User: The target is a monooxygenase from the Mycobacterium ulcerans group.

Target sequence: MSAREQHASTTVGIVLMKSEEADGTVAYFTAECPQVRIQDRHTFYLCETEGMIRIPLAEVEEFLGKPLTMSRFLVVMSSYYGRARVEDDAFVITSEMSQLEPASS

Starting minibinder: SNSFLDKGPIELNVLWADEDGEGALYEIKITVDVKTGKIVFDEESMKKYSEKQVEKAKKFIEDKWKIILKNQ

Predicted complex (target, then binder):
Amino acid sequence: MSAREQHASTTVGIVLMKSEEADGTVAYFTAECPQVRIQDRHTFYLCETEGMIRIPLAEVEEFLGKPLTMSRFLVVMSSYYGRARVEDDAFVITSEMSQLEPASS
Amino acid sequence: SNSFLDKGPIELNVLWADEDGEGALYEIKITVDVKTGKIVFDEESMKKYSEKQVEKAKKFIEDKWKIILKNQ
């Protein structure tokens, strides 16, 4: 038993600077990821959920109405809580604790 | 019940691409207190980067969070 590994939050979250790209991302969440809680904090959106957020840029483009590169998305996605992974065309955040042993508890 | 930002100082990650560094991605940890506007950079997360890289990243992060914290 190891209580020394910080019991990582199962919550993941992102801070999106207000922009048309952020509006498109929020529209994507509203349509496809209803579990994501979204707060409008005037200058930014705060988006959080349990476990994982996956943002396929092609899906955001459908709401944005123009191309979106990972470079542009990373400018808008100002900070996050969780472990980030950049896939071919998606940005993924998972909870920091993926240390639950698959063999058992 | 409260969002992760409302719980006082909180550790966040920032992913930063240095276009002058041929698109290298840097990940840096910060602690942000939204109520005071204070940002503290985690020294351990920056040890693997050069002083010039750290200076660029800090400016980028401070500029972004200045906008985010406006009117909070």

All structures and binding effects here are computed predictions, not experimental measurements.

Does leucine in place of the binder's Lys64, with phenylalanine in place of Asn71, improve recognition of the target?

Advisor: No, predicted recognition worsens greatly. Lys64, in the second helix, lies against target Met17 and Val75 and hydrogen-bonds to the Val75 backbone, while binder Asn71 only grazes target His42. The variant has no reliably placed complex, and neither substitution can be blamed alone.

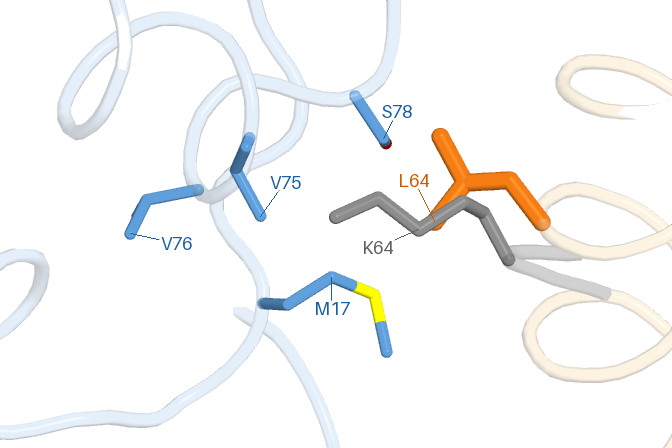
Leucine (orange) in place of Lys64 (gray), with target Met17, Val75, Val76 and Ser78 in blue. In every panel, a dashed line is a polar contact in that particular model; only those that persist from model to model count as bonds in the text.

User: If we put threonine in place of Leu12, do we lose affinity?

Advisor: Yes, predicted affinity falls. Leu12, on the binder's first strand, rests against target Ser79. With threonine, the binding arrangement becomes uncertain, perhaps because a shorter, more polar side chain covers that surface poorly.

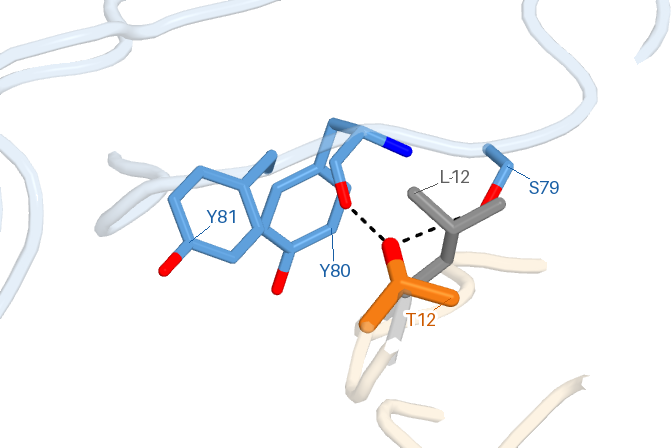
Threonine in place of Leu12, with target Ser79, Tyr80 and Tyr81.

User: How is the bound state affected by glutamine in place of Leu15 and arginine in place of Lys64?

Advisor: Its predicted stability is essentially unaltered. On the first strand, Leu15 contacts target Leu74 and Phe91, whereas glutamine lies against target Tyr80 and hydrogen-bonds to it. Arginine keeps target Met17 but gives up Val75, and binder Ser3 leaves target Leu46. Gains may offset losses, and the starting design remains the current lead.

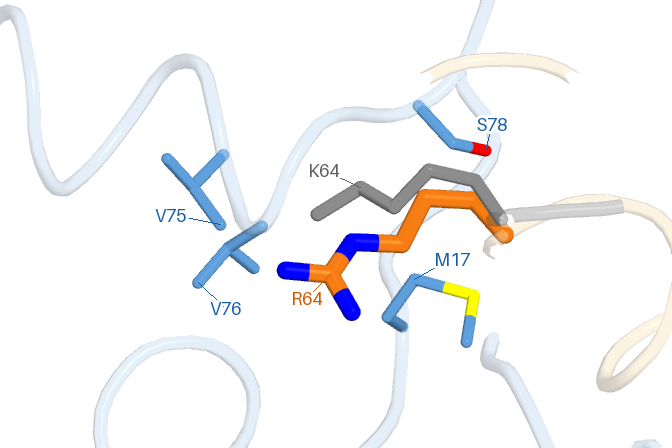
Arginine in place of Lys64, with target Met17, Val75, Val76 and Ser78.

User: Tell me if valine in place of Lys64 compromises binding.

Advisor: No, predicted binding is intact, though the substitution is not kept. Valine still meets target Met17, while the Val75 contacts disappear and binder Ser3 again leaves target Leu46. Lysine's charge and hydrogen bond therefore seem dispensable, so their loss alone is unlikely to explain the leucine and phenylalanine variant.

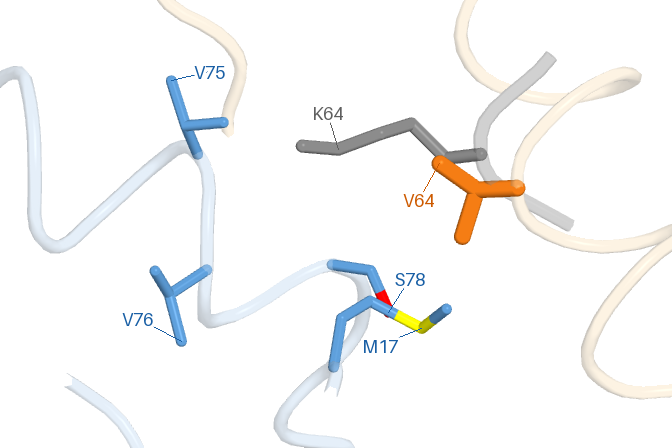
Valine in place of Lys64, with target Met17, Val75, Val76 and Ser78.

User: Should lysine in place of Leu12 be avoided?

Advisor: Yes, predicted binding drops sharply. Leucine sits against target Ser79, but with lysine no dependable complex emerges. Taken with the threonine result, this suggests that the site prefers a nonpolar side chain and that burying a charge there is especially costly.

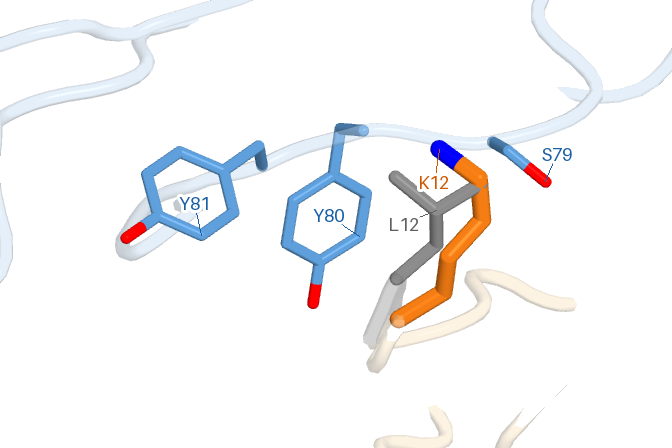
Lysine in place of Leu12, with target Ser79, Tyr80 and Tyr81.

User: Does tyrosine in place of Leu5, with valine in place of Glu11, confer improved recognition?

Advisor: No, modelled recognition worsens. In the binder's opening loop, tyrosine keeps leucine's contacts with target Phe44 and Leu46 and adds Arg41. Position 11 only skims target Tyr81 either way. However, binder Ser3 loses target Arg41 and Leu46, and binder Asn13 loses its hydrogen bond to the target's Gly82 backbone. The larger ring may displace the loop, though valine could also contribute.

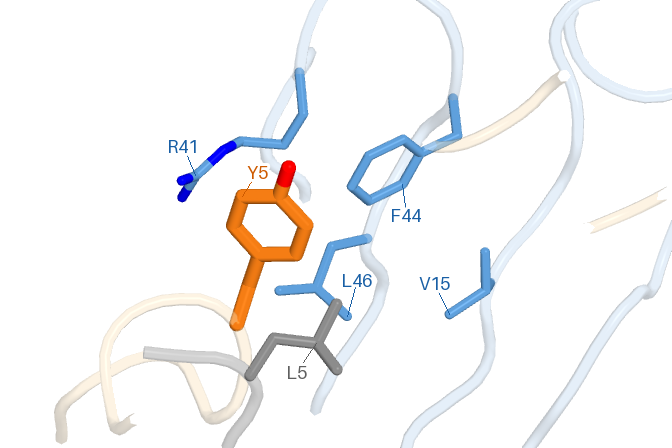
Tyrosine in place of Leu5, with target Val15, Arg41, Phe44 and Leu46.

User: If we put leucine in place of Ile68, do we lose affinity?

Advisor: No, predicted affinity is kept, and the current lead stands. This second-helix position retains target Met17, Phe44 and a backbone hydrogen bond to Thr43, but loses Val15. Binder Ile67 leaves target Met17, while binder Gln72 gains a hydrogen bond to target Arg41. This hydrophobic patch appears to accept either isomer.

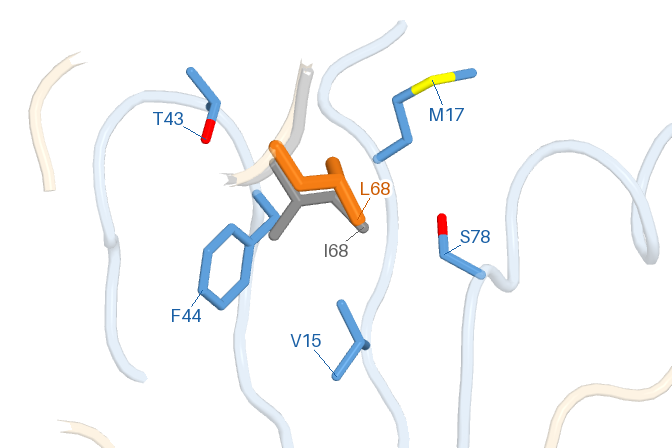
Leucine in place of Ile68, with target Val15, Met17, Thr43 and Phe44.

User: How would you characterise the impact of tyrosine in place of Leu25 on the bound state?

Advisor: The modelled bound state is stabilised, and this variant becomes the current lead. From the binder's second strand, leucine hardly reaches target Leu74. Tyrosine settles against target Met70, Leu74 and Val86, so its ring probably covers a hydrophobic patch that leucine is too short to fill.

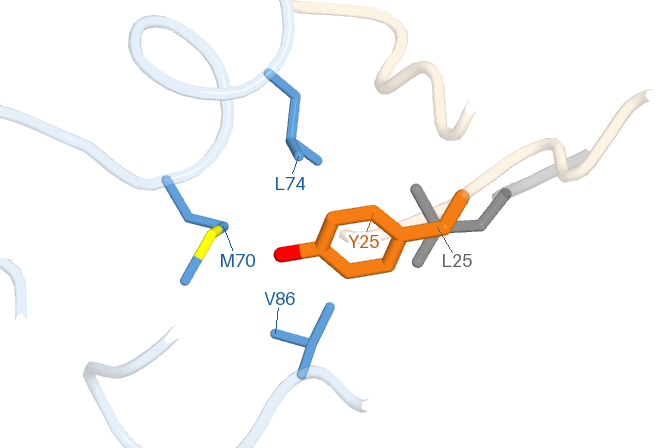
Tyrosine in place of Leu25, with target Met70, Leu74 and Val86.

User: Tell me if proline in place of Ser3, with valine in place of Ala17, compromises binding.

Advisor: Yes, predicted binding is severely compromised. Ser3 hydrogen-bonds to target Arg41 and touches Leu46, whereas proline makes no lasting contact. Binder Phe4 also loses target Gly13 and Glu48, and binder Leu5 loses target Leu46. Position 17 meets target Ser71 either way. Proline's rigid backbone may distort the opening loop, but its effect is not isolated.

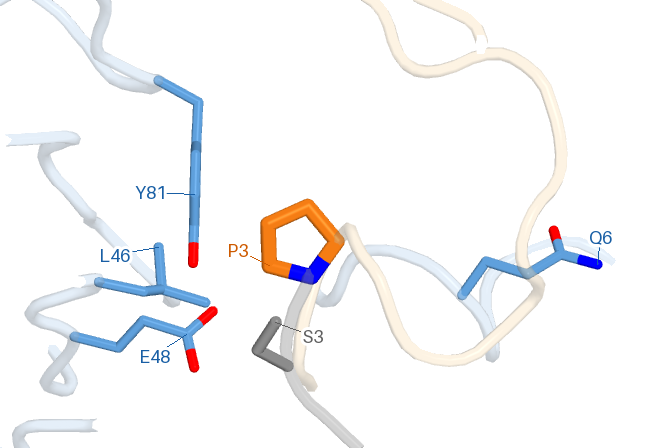
Proline in place of Ser3, with the old binder overlaid on the new pose beside target Gln6, Leu46, Glu48 and Tyr81.

User: Should proline in place of Leu15 be avoided?

Advisor: Not necessarily; it is predicted to be neutral, and is not carried forward. In the current lead, Leu15 contacts target Leu74 and Tyr80; proline keeps both and adds Met77. Binder Lys64 gains a hydrogen bond to that methionine's backbone, while binder Trp65 loses target Val15 and Ser79. These shifts may roughly cancel.

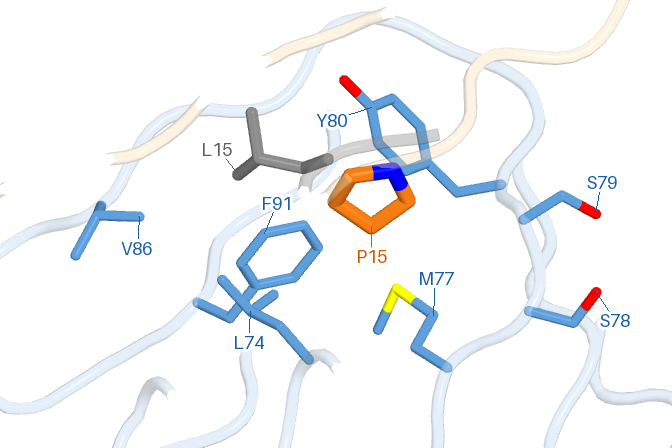
Proline in place of Leu15, with target residues including Leu74, Met77, Tyr80 and Phe91.

User: Does asparagine in place of Trp65 improve recognition?

Advisor: No, predicted recognition becomes far worse. Trp65, in the second helix, contacts target Val15 and Ser79 and hydrogen-bonds to the latter; asparagine leaves the binder without a convincing placement. Since the preceding variant sheds those contacts at little cost, tryptophan's bulk may also support the binder's own fold.

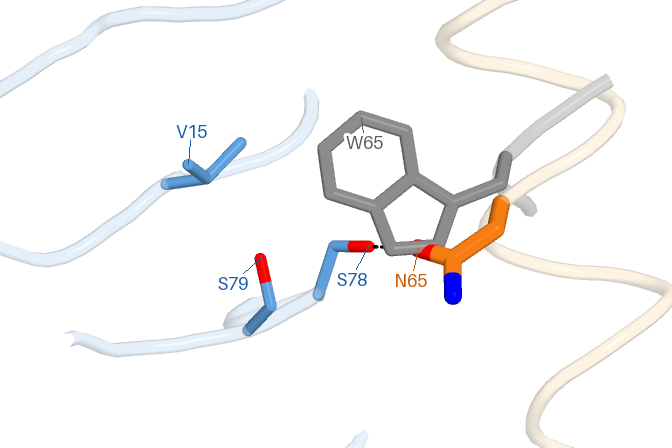
Asparagine in place of Trp65, with target Val15, Ser78 and Ser79.

User: With arginine in place of Ser3 and threonine in place of Asn71, do we lose affinity?

Advisor: Yes, computed affinity falls steeply. Serine's contacts with target Arg41 and Leu46 give way to a positive charge near target Arg37, and binder Phe4 loses target Gly13, Glu48 and Tyr81. Asn71 rests on target Thr43, whereas threonine only brushes it and His42. Charge repulsion is a plausible cause, although either substitution may contribute.

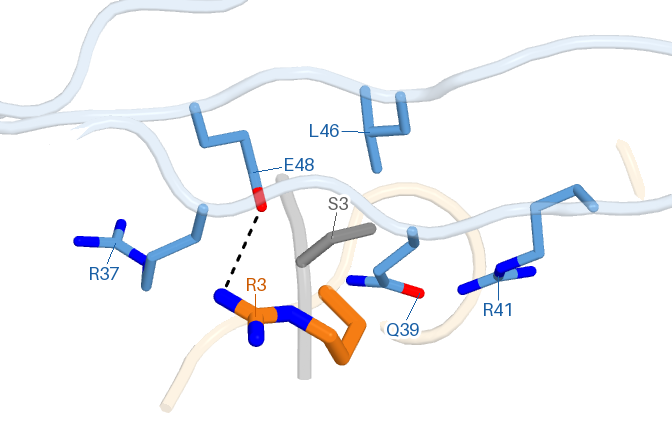
Arginine in place of Ser3, with target Arg37, Gln39, Arg41, Leu46 and Glu48.

User: What does isoleucine in place of Ser3 do to the bound state?

Advisor: The predicted bound state is destabilised. Isoleucine contacts target Leu46, Glu48 and Tyr81, but lacks serine's hydrogen bond to Arg41, and binder Phe4 loses target Gly13, Glu48 and Tyr81. Every variant at position 3 disturbs Phe4, suggesting that a small serine lets the neighbouring ring seat properly.

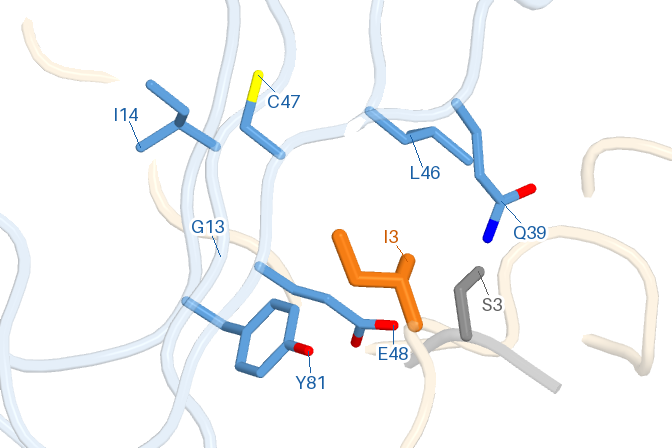
Isoleucine in place of Ser3, with target residues including Gly13, Leu46, Glu48 and Tyr81.

User: Tell me if phenylalanine in place of Tyr25 compromises binding.

Advisor: No, binding is expected to stay intact. Both rings cover target Met70, Leu74 and Val86, which suggests that the gain over leucine comes from the ring and needs no hydroxyl. The current lead keeps tyrosine.

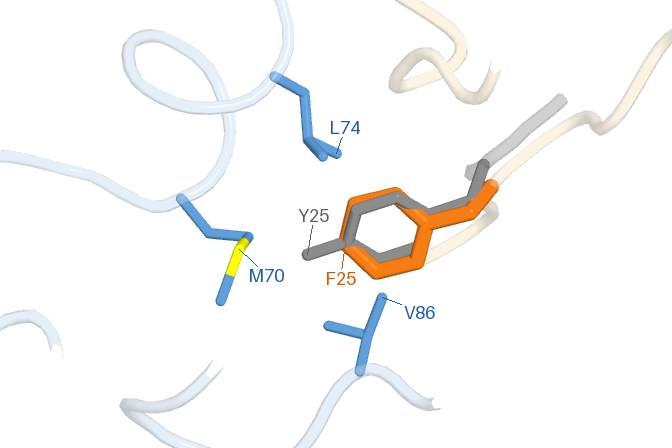
Phenylalanine in place of Tyr25, with target Met70, Leu74 and Val86.

User: Should isoleucine in place of Leu5 be avoided?

Advisor: Yes, predicted binding drops. Either side chain reaches target Phe44 and Leu46, but with isoleucine, binder Ser3 loses target Arg41 and Leu46, and binder Phe4 loses target Gly13. Branching next to the backbone may shift the loop. As in the tyrosine variant, position 5 keeps its partners while nearby contacts suffer.

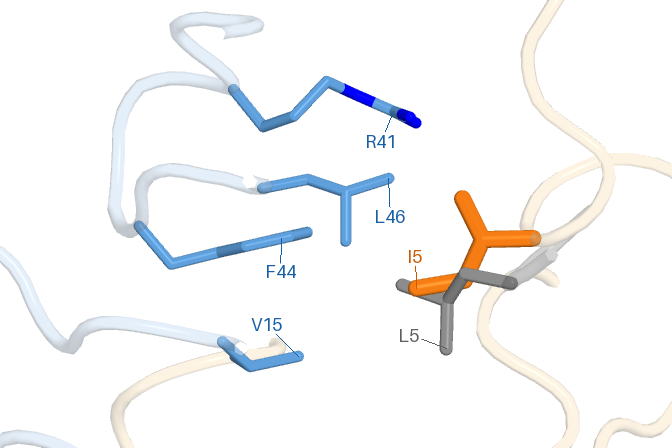
Isoleucine in place of Leu5, with target Val15, Arg41, Phe44 and Leu46.

User: Does glutamine in place of Phe60 confer improved recognition?

Advisor: Yes, predicted recognition improves, making this the current lead. Phe60, in the second helix, leans on target Val75. Glutamine has no persistent target contact, but binder Glu19 and Lys64 gain packing against that valine. Removing the ring may let them settle closer, though the contacts do not establish this.

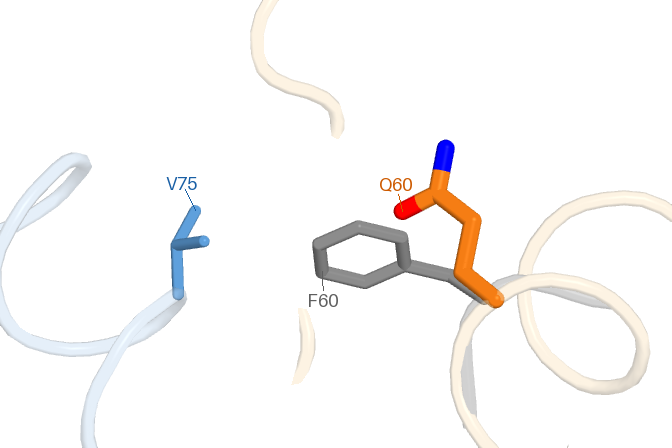
Glutamine in place of Phe60, with target Val75.

User: If we put phenylalanine in place of Trp16 and glutamate in place of Thr36, do we lose affinity?

Advisor: No, we gain predicted affinity, and both substitutions join the current lead. On the first strand, Trp16 makes no sustained target contact, and phenylalanine only grazes target Leu74. Loop position 36 has no stable partner on the target either way, and binder Glu19 loses target Val75. The contacts do not explain the gain, and neither substitution can be credited alone.

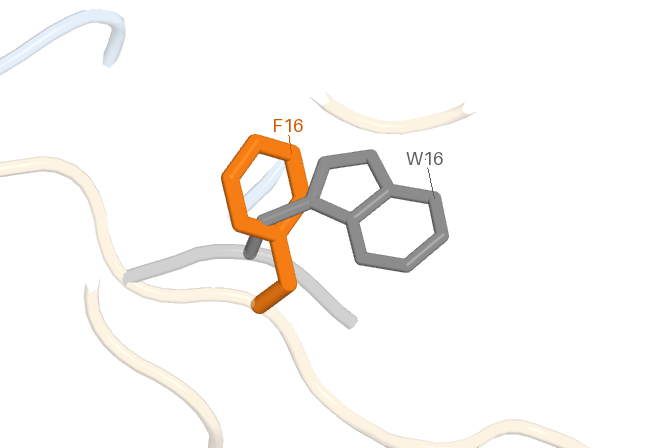
Phenylalanine in place of Trp16, with no target residue close enough to show.

User: How would you characterise the impact of phenylalanine in place of Glu11?

Advisor: The modelled bound state is destabilised, so glutamate stays. At this first-strand position, both side chains scarcely reach target Tyr81, and binder Ser1 gains a hydrogen bond to target Arg41. Neither observation accounts for the decline.

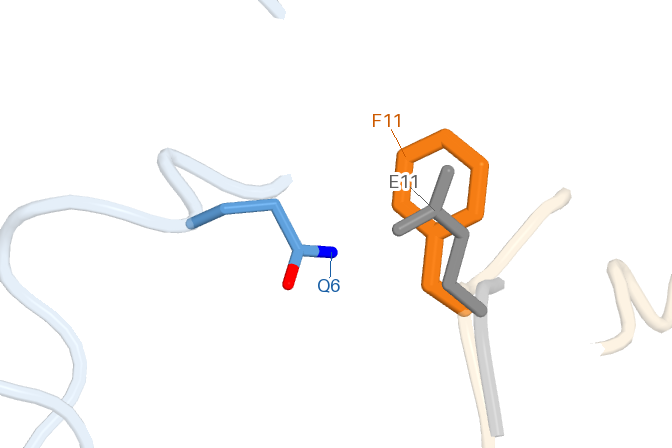
Phenylalanine in place of Glu11, with target Gln6.

User: Which design comes out best overall?

Advisor: The current lead is predicted to bind far better than the start. It carries phenylalanine in place of Trp16, tyrosine in place of Leu25, glutamate in place of Thr36 and glutamine in place of Phe60.

Its sequence is: SNSFLDKGPIELNVLFADEDGEGAYYEIKITVDVKEGKIVFDEESMKKYSEKQVEKAKKQIEDKWKIILKNQ

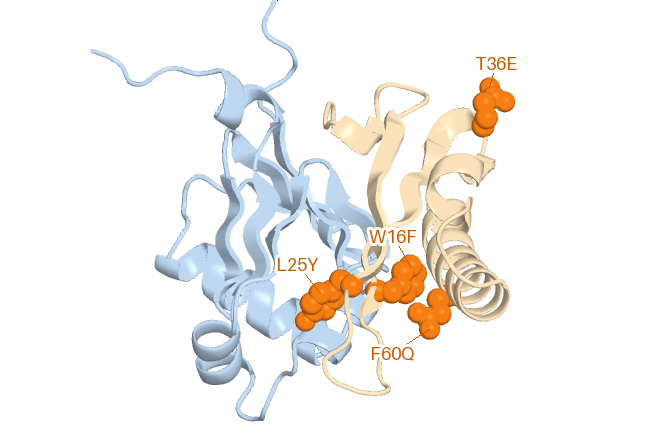
The whole final complex, with the target pale blue, the binder pale orange and side chains that differ from the start as orange spheres.

User: What does this target want from a binder?

Advisor: The predictions favor a closely fitted opening loop: a small serine at position 3, Phe4 against target Gly13, Leu46, Glu48 and Tyr81, and leucine at 5 against target Phe44 and Leu46. Binder Asp6 adds a salt bridge to target Arg41, although no variant tests it or Phe4 directly.

Along the strands, binder Asn13 pairs backbone to backbone with target Tyr80. The predictions favor a nonpolar leucine at 12, against target Ser79 and Tyr81, and an aromatic ring at 25, over target Met70, Leu74 and Val86. Binder position 15 is more accommodating.

In the second helix, they favor tryptophan at 65 beside target Ser79, isoleucine or leucine at 68 against target Met17 and Phe44, and glutamine over phenylalanine at 60. Position 64 touches target Met17 but need not be charged.

They argue against polar or charged replacements for binder Leu12, a small polar residue at 65, bulky, rigid or positive residues at 3, and reshaping Leu5. Both variants with a hydrophobic residue at 11 also fare worse, for reasons the contacts leave unclear.